The target was a GntR family transcriptional regulator from Eubacteriales, possibly a single domain of it: MKKELKNEVGIPKYQQIAADIAYKIVDGTYTEGMKVYARSSIGSRYGVSSETARRAMCVLSDWDVVEVAKNSGVVIKSEDNAKNFLQQHTHMQSIQGLKRNILENVEKQQKATKELYGYLDEVIKKIDNYRSINPFIPYELVITDKTPYLNKTVGSINFWQETFATVIAIRRNGTLIMSPGPEAVFRLNDIVYYTGDEDCPDRVRGFMYPNK

The starting design was a 69-residue minibinder: SDREDLIVIMAYGIINGIRYLKQAIKDGISDDLRRRAEKHIRFLRRILRYLLEQLNASEEFIERVLASV

Predicted structure:
Amino acid sequence: MKKELKNEVGIPKYQQIAADIAYKIVDGTYTEGMKVYARSSIGSRYGVSSETARRAMCVLSDWDVVEVAKNSGVVIKSEDNAKNFLQQHTHMQSIQGLKRNILENVEKQQKATKELYGYLDEVIKKIDNYRSINPFIPYELVITDKTPYLNKTVGSINFWQETFATVIAIRRNGTLIMSPGPEAVFRLNDIVYYTGDEDCPDRVRGFMYPNK
Amino acid sequence: SDREDLIVIMAYGIINGIRYLKQAIKDGISDDLRRRAEKHIRFLRRILRYLLEQLNASEEFIERVLASV
Repeated sequence: MKKELKNEVGIPKYQQIAADIAYKIVDGTYTEGMKVYARSSIGSRYGVSSETARRAMCVLSDWDVVEVAKNSGVVIKSEDNAKNFLQQHTHMQSIQGLKRNILENVEKQQKATKELYGYLDEVIKKIDNYRSINPFIPYELVITDKTPYLNKTVGSINFWQETFATVIAIRRNGTLIMSPGPEAVFRLNDIVYYTGDEDCPDRVRGFMYPNK
Repeated sequence: SDREDLIVIMAYGIINGIRYLKQAIKDGISDDLRRRAEKHIRFLRRILRYLLEQLNASEEFIERVLASV
């Protein structure tokens, strides 16, 4: 009898007590017409507050299992209604169990998602740190006819002031022009190798190709 | 090796980059540009040390190069 009511599915205490009382009606422990005082008898028997016992009686009263009188306590009303209550209680226990399992699964998925975002953030930071401390991988810019700065010197266009990029080398017609100074000229189809902070490629592209 | 050749090319480009920035400061630029240039020179000096370390240069040689720029 009480073994079914010990289900650890998170069913409220007053519902467990209501089911136990209904089961005692069905097994003959409480008979129809029997009077039971809710405050002193039920609360004491189940080790709960008088409020919890009252809530349990209210549930049974709503199902016409018992009758609650102001001055005479609780009278057992119907064994048949107790059977109907127990059938619905078993169904509600199954639903509460399923609900609990769904909520636990949602929580596990949320934690896994948060961990995944943490790993992605670490990967992004390592990539940014790698570029900032590994300068033998320079940035590249191809000079096309869309730049207004063809055939102008690097110094005359204020390249470093506008971009804060340092030109390392220029590849032109298969040869490498090392360490070009401010007198170097950008020619069509040059590949410009440069270095700078993480934002300098955007500044270089924006400066060299303002009409994207 | 090809890797060492690339590191040397980058180191020379950075040395010349620092020298051009210092010359621009000497030739007179706005205070805002001067502050930005000095910050960029510190960045380039850090990269230059890293590249020289990748070539297994002695600490004495690295300090001599950094003092020259």

Two binder helices lay across a largely hydrophobic site. Helix 1 met the target's P135, F136 and P138 loop residues, I168 on a strand, and the stretch from L176 to P182. Helix 2 ran from the target's W160 and F164, past T166, to N134. All structures and binding effects described here came from computation rather than measurement.

The first mutant, I9S, replaced a helix 1 isoleucine that rested against the target's L176 and M178. The prediction was unfavorable. No reliable pose emerged, so the new contacts were unknown, but serine probably gave up hydrophobic packing that this arrangement needed.

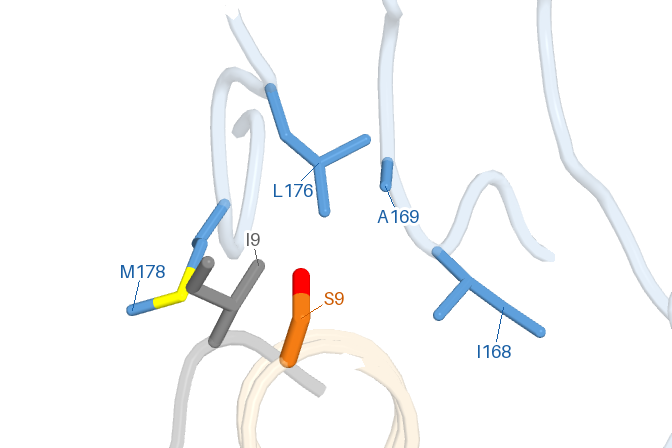
I9S, with the old side chain in gray, the new one in orange, and target residues I168, A169, L176 and M178 in blue. These views use one predicted model apiece and draw its polar contacts as dashes; the description keeps to bonds found in a majority of the models.

I9K exchanged the same isoleucine, beside the target's L176 and M178, for lysine. Modeling suggested much looser binding than for the starting design. Again the binder could not be placed with confidence. A charge among nonpolar side chains was a plausible cause, and the start remained the working design.

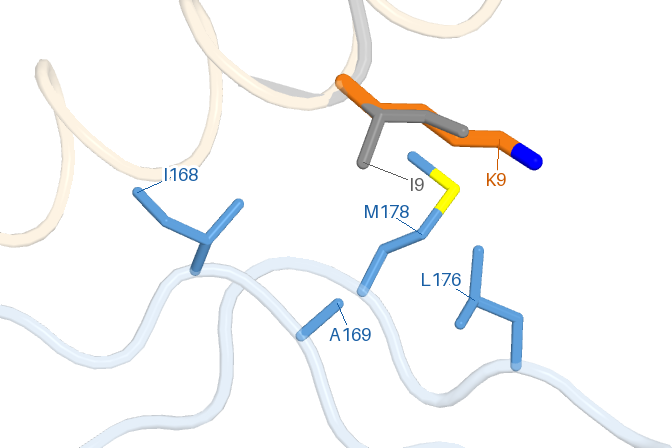
I9K laid onto the earlier pose, near target residues I168, A169, L176 and M178.

On helix 2, I47L changed an isoleucine that touched the target's P135. The predicted interaction benefited, and this mutant became the working design. Leucine touched the same proline, so the contacts did not explain the gain, although leucine generally suits a helix better than the beta-branched isoleucine does.

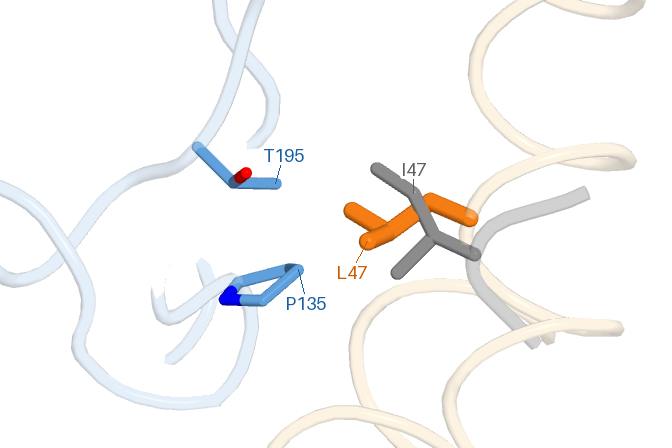
I47L beside target residues P135 and T195.

Y20V put valine in place of a helix 1 tyrosine that had lain over the target's G181 and P182 in the starting complex. With this substitution the modeled complex weakened sharply, and it was dropped. There was no dependable pose to inspect. Aromatic rings stack well on proline, and valine was probably too short to cover that surface.

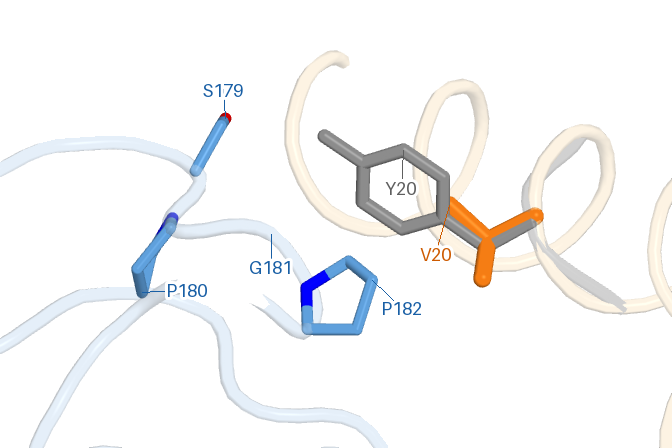
Y20V laid onto the earlier pose, near target residues S179, P180, G181 and P182.

L6F enlarged a leucine early in helix 1 that contacted the target's F136 and I137. It left the binder's predicted hold looser than the working design's. The phenylalanine met the target's P138 and the binder shifted, so that its Y20 reached the target's W160 while its L51 left F136. The ring apparently did not fit here without disturbing packing elsewhere.

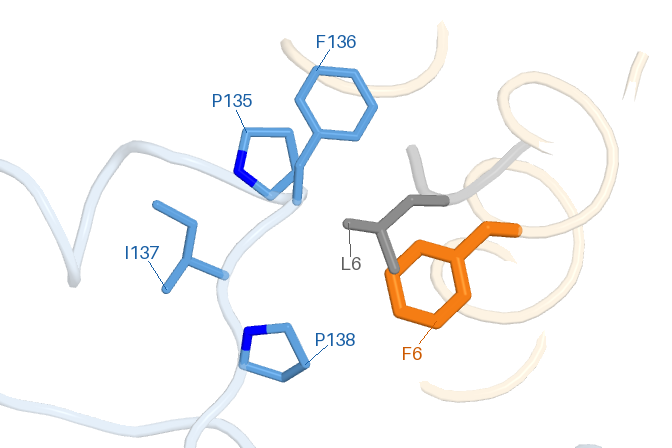
L6F alongside target residues P135, F136, I137 and P138.

The next mutant combined I9S with A24M, both on helix 1. In the working design, I9 leaned on the target's M178, and A24 only grazed W160. When the pair was introduced, predicted binding improved greatly, and both were carried forward. M24 lay against the target's W160 and Q161, while S9 touched L176 and hydrogen-bonded to the backbone of I177.

The pose moved as well. The binder's L6 traded the target's F136 for L176 and Y193, I14 reached I168, I7 left F136, and N16 stopped packing against S179. Since I9S alone had hurt the starting design, methionine's longer reach may have favored a pose that accommodated serine, but A24M was never tested alone.

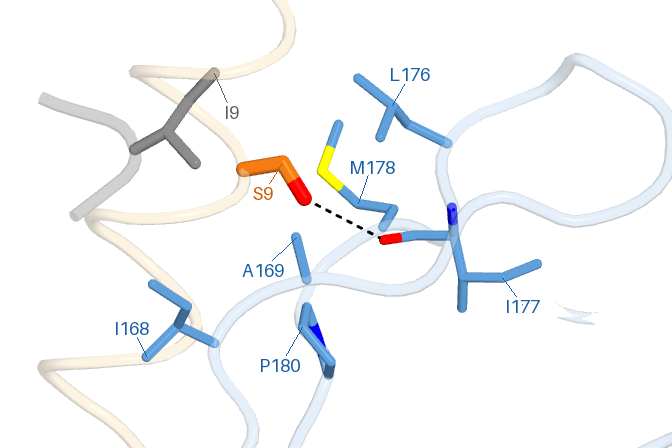
I9S among target residues I168, L176, I177 and M178.

I14T placed threonine at the helix 1 position that had just come against the target's I168. The computed effect was favorable, and T14 joined the working design. It only brushed I168, while the binder's R46 gained contact with the target's F136. Perhaps the smaller side chain let the helices settle more comfortably.

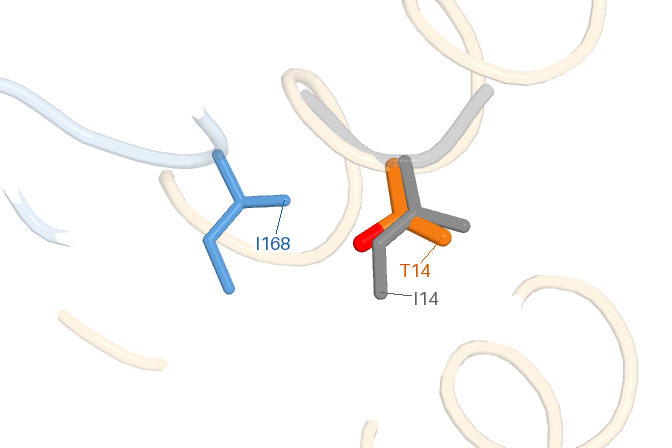
I14T facing target residue I168.

S9Y and Y50M came together. S9 had touched the target's L176, and Y50, on helix 2, had hydrogen-bonded to N134 while resting on F136. The modeled complex suggested looser binding than for the working design. Y9 spread over the target's L176, I177 and M178, and M50 met P135 and F136 without the hydrogen bond. Elsewhere, the binder's Y12 reached M178, but N16 lost its bond to the target's P180 backbone and R46 left F136. The added packing seemingly did not repay the lost polar contacts, though neither substitution could be singled out.

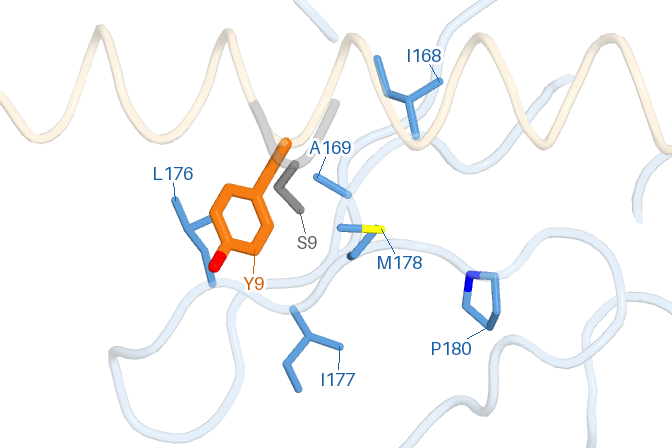
S9Y near target residues L176, I177, M178 and P180.

Another mutant paired L6F with Y20G. By now L6 sat against the target's L176 and Y193, and Y20 against P182. The predicted interaction suffered. F6 kept the leucine's partners and added the target's A169, whereas G20 made no lasting contact. Glycine was the likelier cause, since it uncovered the proline and tends to destabilize helices, but this mutant alone could not settle that.

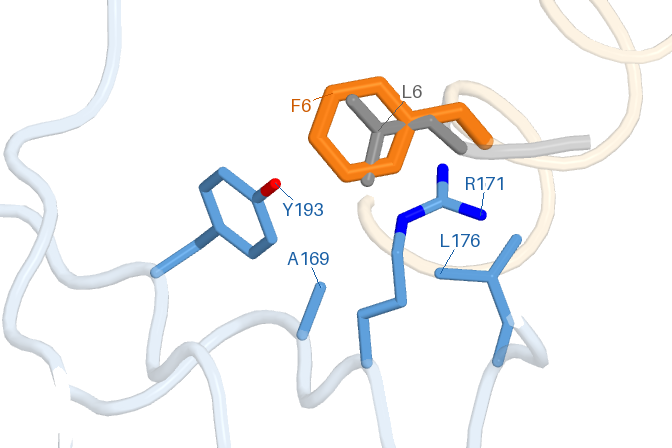
L6F with target residues A169, R171, L176 and Y193.

L21N and E53R changed a helix 1 leucine that pressed on the target's W160 and a helix 2 glutamate with no stable target partner. Owing to the pair, the modeled complex weakened greatly. N21 only skimmed the target's W160 and T166, R53 found no steady partner either, and the binder's L33 lost W160. Thinning the hydrophobic cover on that tryptophan probably mattered, although the charge reversal could have contributed.

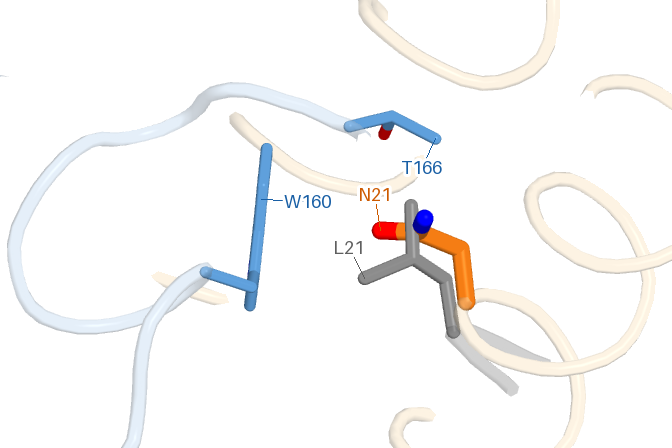
L21N beside target residues W160 and T166.

S9V and H40Y altered the serine next to the target's L176 and a helix 2 histidine that touched W160 and hydrogen-bonded to T166. Together they left the predicted hold far looser than the working design's. V9 met the target's A169 and L176. Y40 kept the histidine's contacts, reached G196, and added hydrogen bonds to the backbones of T166 and T195. However, the binder's R36 lost the target's W160, and L44 lost T166. The larger ring may have crowded its neighbors, but the contacts did not clearly account for so large a drop, and valine's share was unknown.

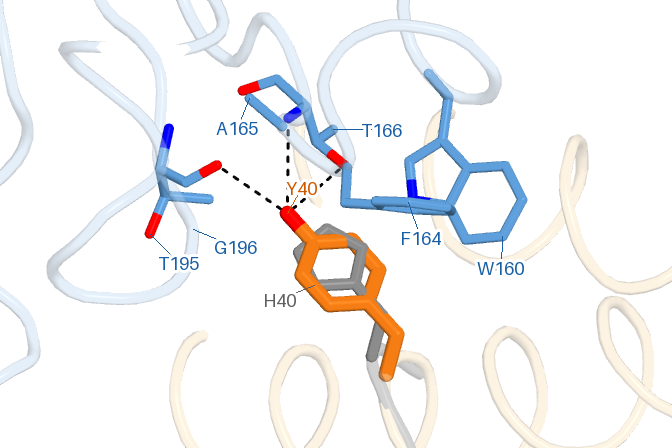
H40Y among target residues W160, T166, T195 and G196.

L6Y was combined with T14I, replacing the leucine on the target's L176 and Y193 and the threonine at the edge of I168. When both entered the working design, predicted binding was much weakened. Y6 made only glancing contact with the target's F136, P138 and L176, as did I14 with I168. The binder's Y50 gained P135, but S9 lost L176, H40 lost W160, and N16 lost its bond to P180. Undoing the helpful I14T likely cost something, and a tyrosine hydroxyl may have been hard to bury at position 6.

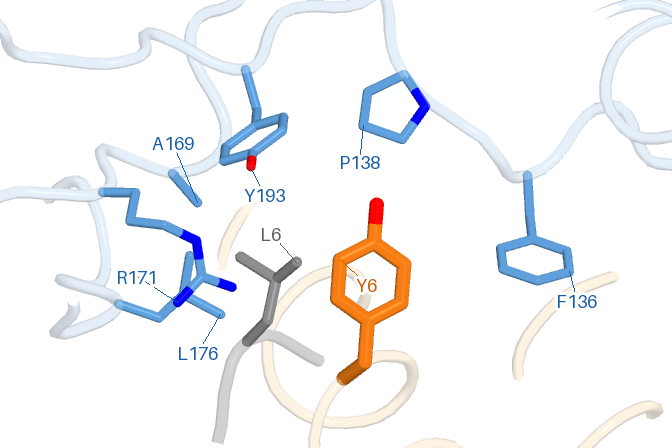
L6Y near target residues F136, P138, L176 and Y193.

L6F was then tried by itself, again replacing the leucine against the target's L176 and Y193. It had essentially no predicted effect, so leucine stayed. F6 held both partners and added A169. Phenylalanine thus seemed tolerated in this pose, unlike the earlier one, which pointed to Y20G as the source of the loss when the two were paired.

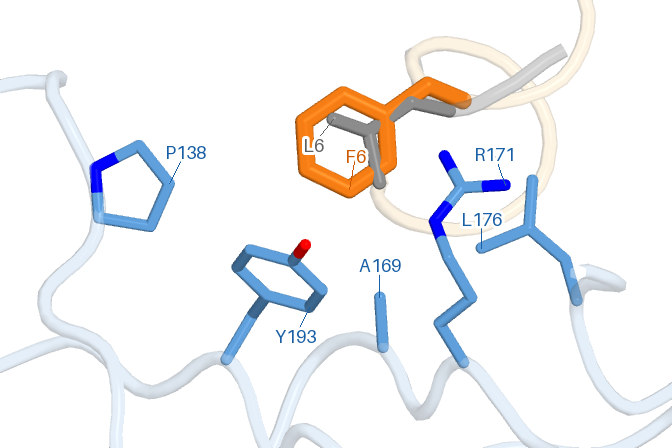
L6F with target residues P138, A169, R171, L176 and Y193.

D2Q and L33F changed a helix 1 aspartate that formed a salt bridge with the target's R171 and a helix 2 leucine that contacted W160 and F164. The modeled complex suggested about the same binding as the working design, and neither was kept. Q2 had no persistent contact, while F33 retained both aromatic partners and added the target's Q161. Either both changes were minor or they offset each other.

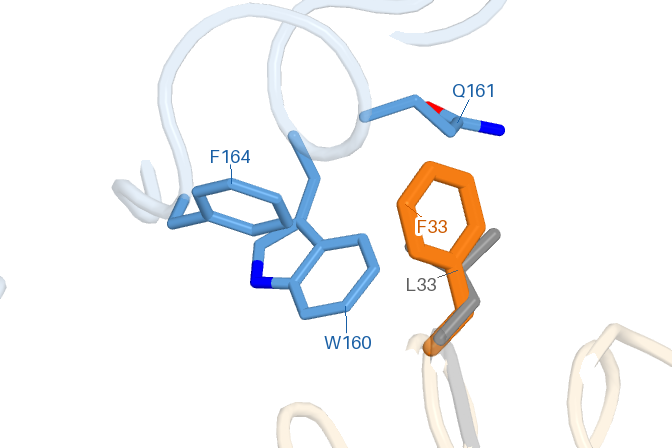
L33F beside target residues W160, Q161 and F164.

R36V replaced a helix 2 arginine lying along the target's W160 and F164. The predicted interaction was essentially unaffected, and arginine stayed. Valine touched the same rings, suggesting that this position contributed nonpolar surface more than charge.

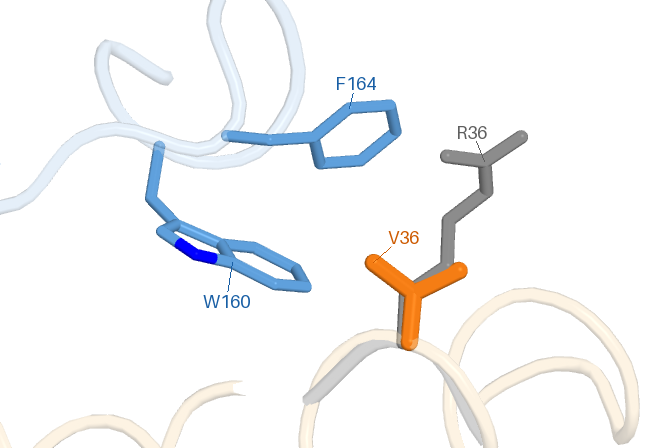
R36V against target residues W160 and F164.

The best design overall carried I9S, I14T, A24M and I47L, had a confidently modeled interface, and was predicted to bind far better than the start: SDREDLIVSMAYGTINGIRYLKQMIKDGISDDLRRRAEKHIRFLRRLLRYLLEQLNASEEFIERVLASV

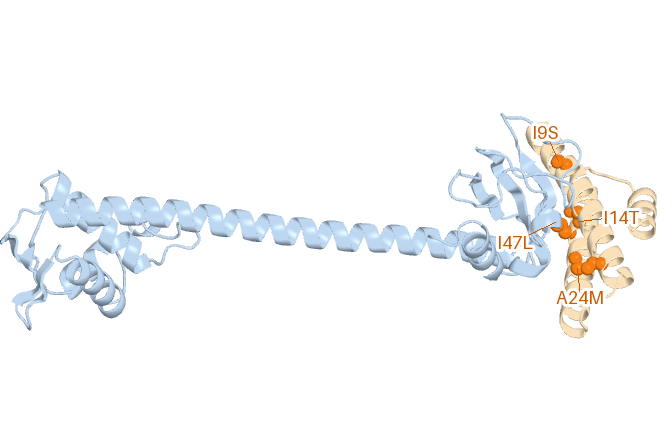
The final complex, with the target in pale blue, the binder in pale orange, and side chains that differ from the start as orange spheres.

The predictions favored a binder that wrapped the target's W160 and neighboring F164 in nonpolar surface, supplied by L21, M24, L33, A37 and either arginine or valine at position 36. The binder's H40 joined that cluster and hydrogen-bonded to the target's T166. Further along helix 2, F43, R46, L47 and Y50 covered the target's F136, with Y50 also bonding to N134.

On helix 1, the preferred pattern was tyrosine at 20 over the target's P182, N16 bonded to the P180 backbone, M10 against P138 and I168, and leucine or, in the final pose, phenylalanine at 6. Threonine suited position 14, and serine suited position 9 when accompanied by M24. The models argued against shrinking Y20 or putting lysine at 9. Less directly, because the evidence came from paired substitutions, they also disfavored a polar residue at 21, tyrosine at 6, 9 or 40, and giving up the hydrogen bond from Y50.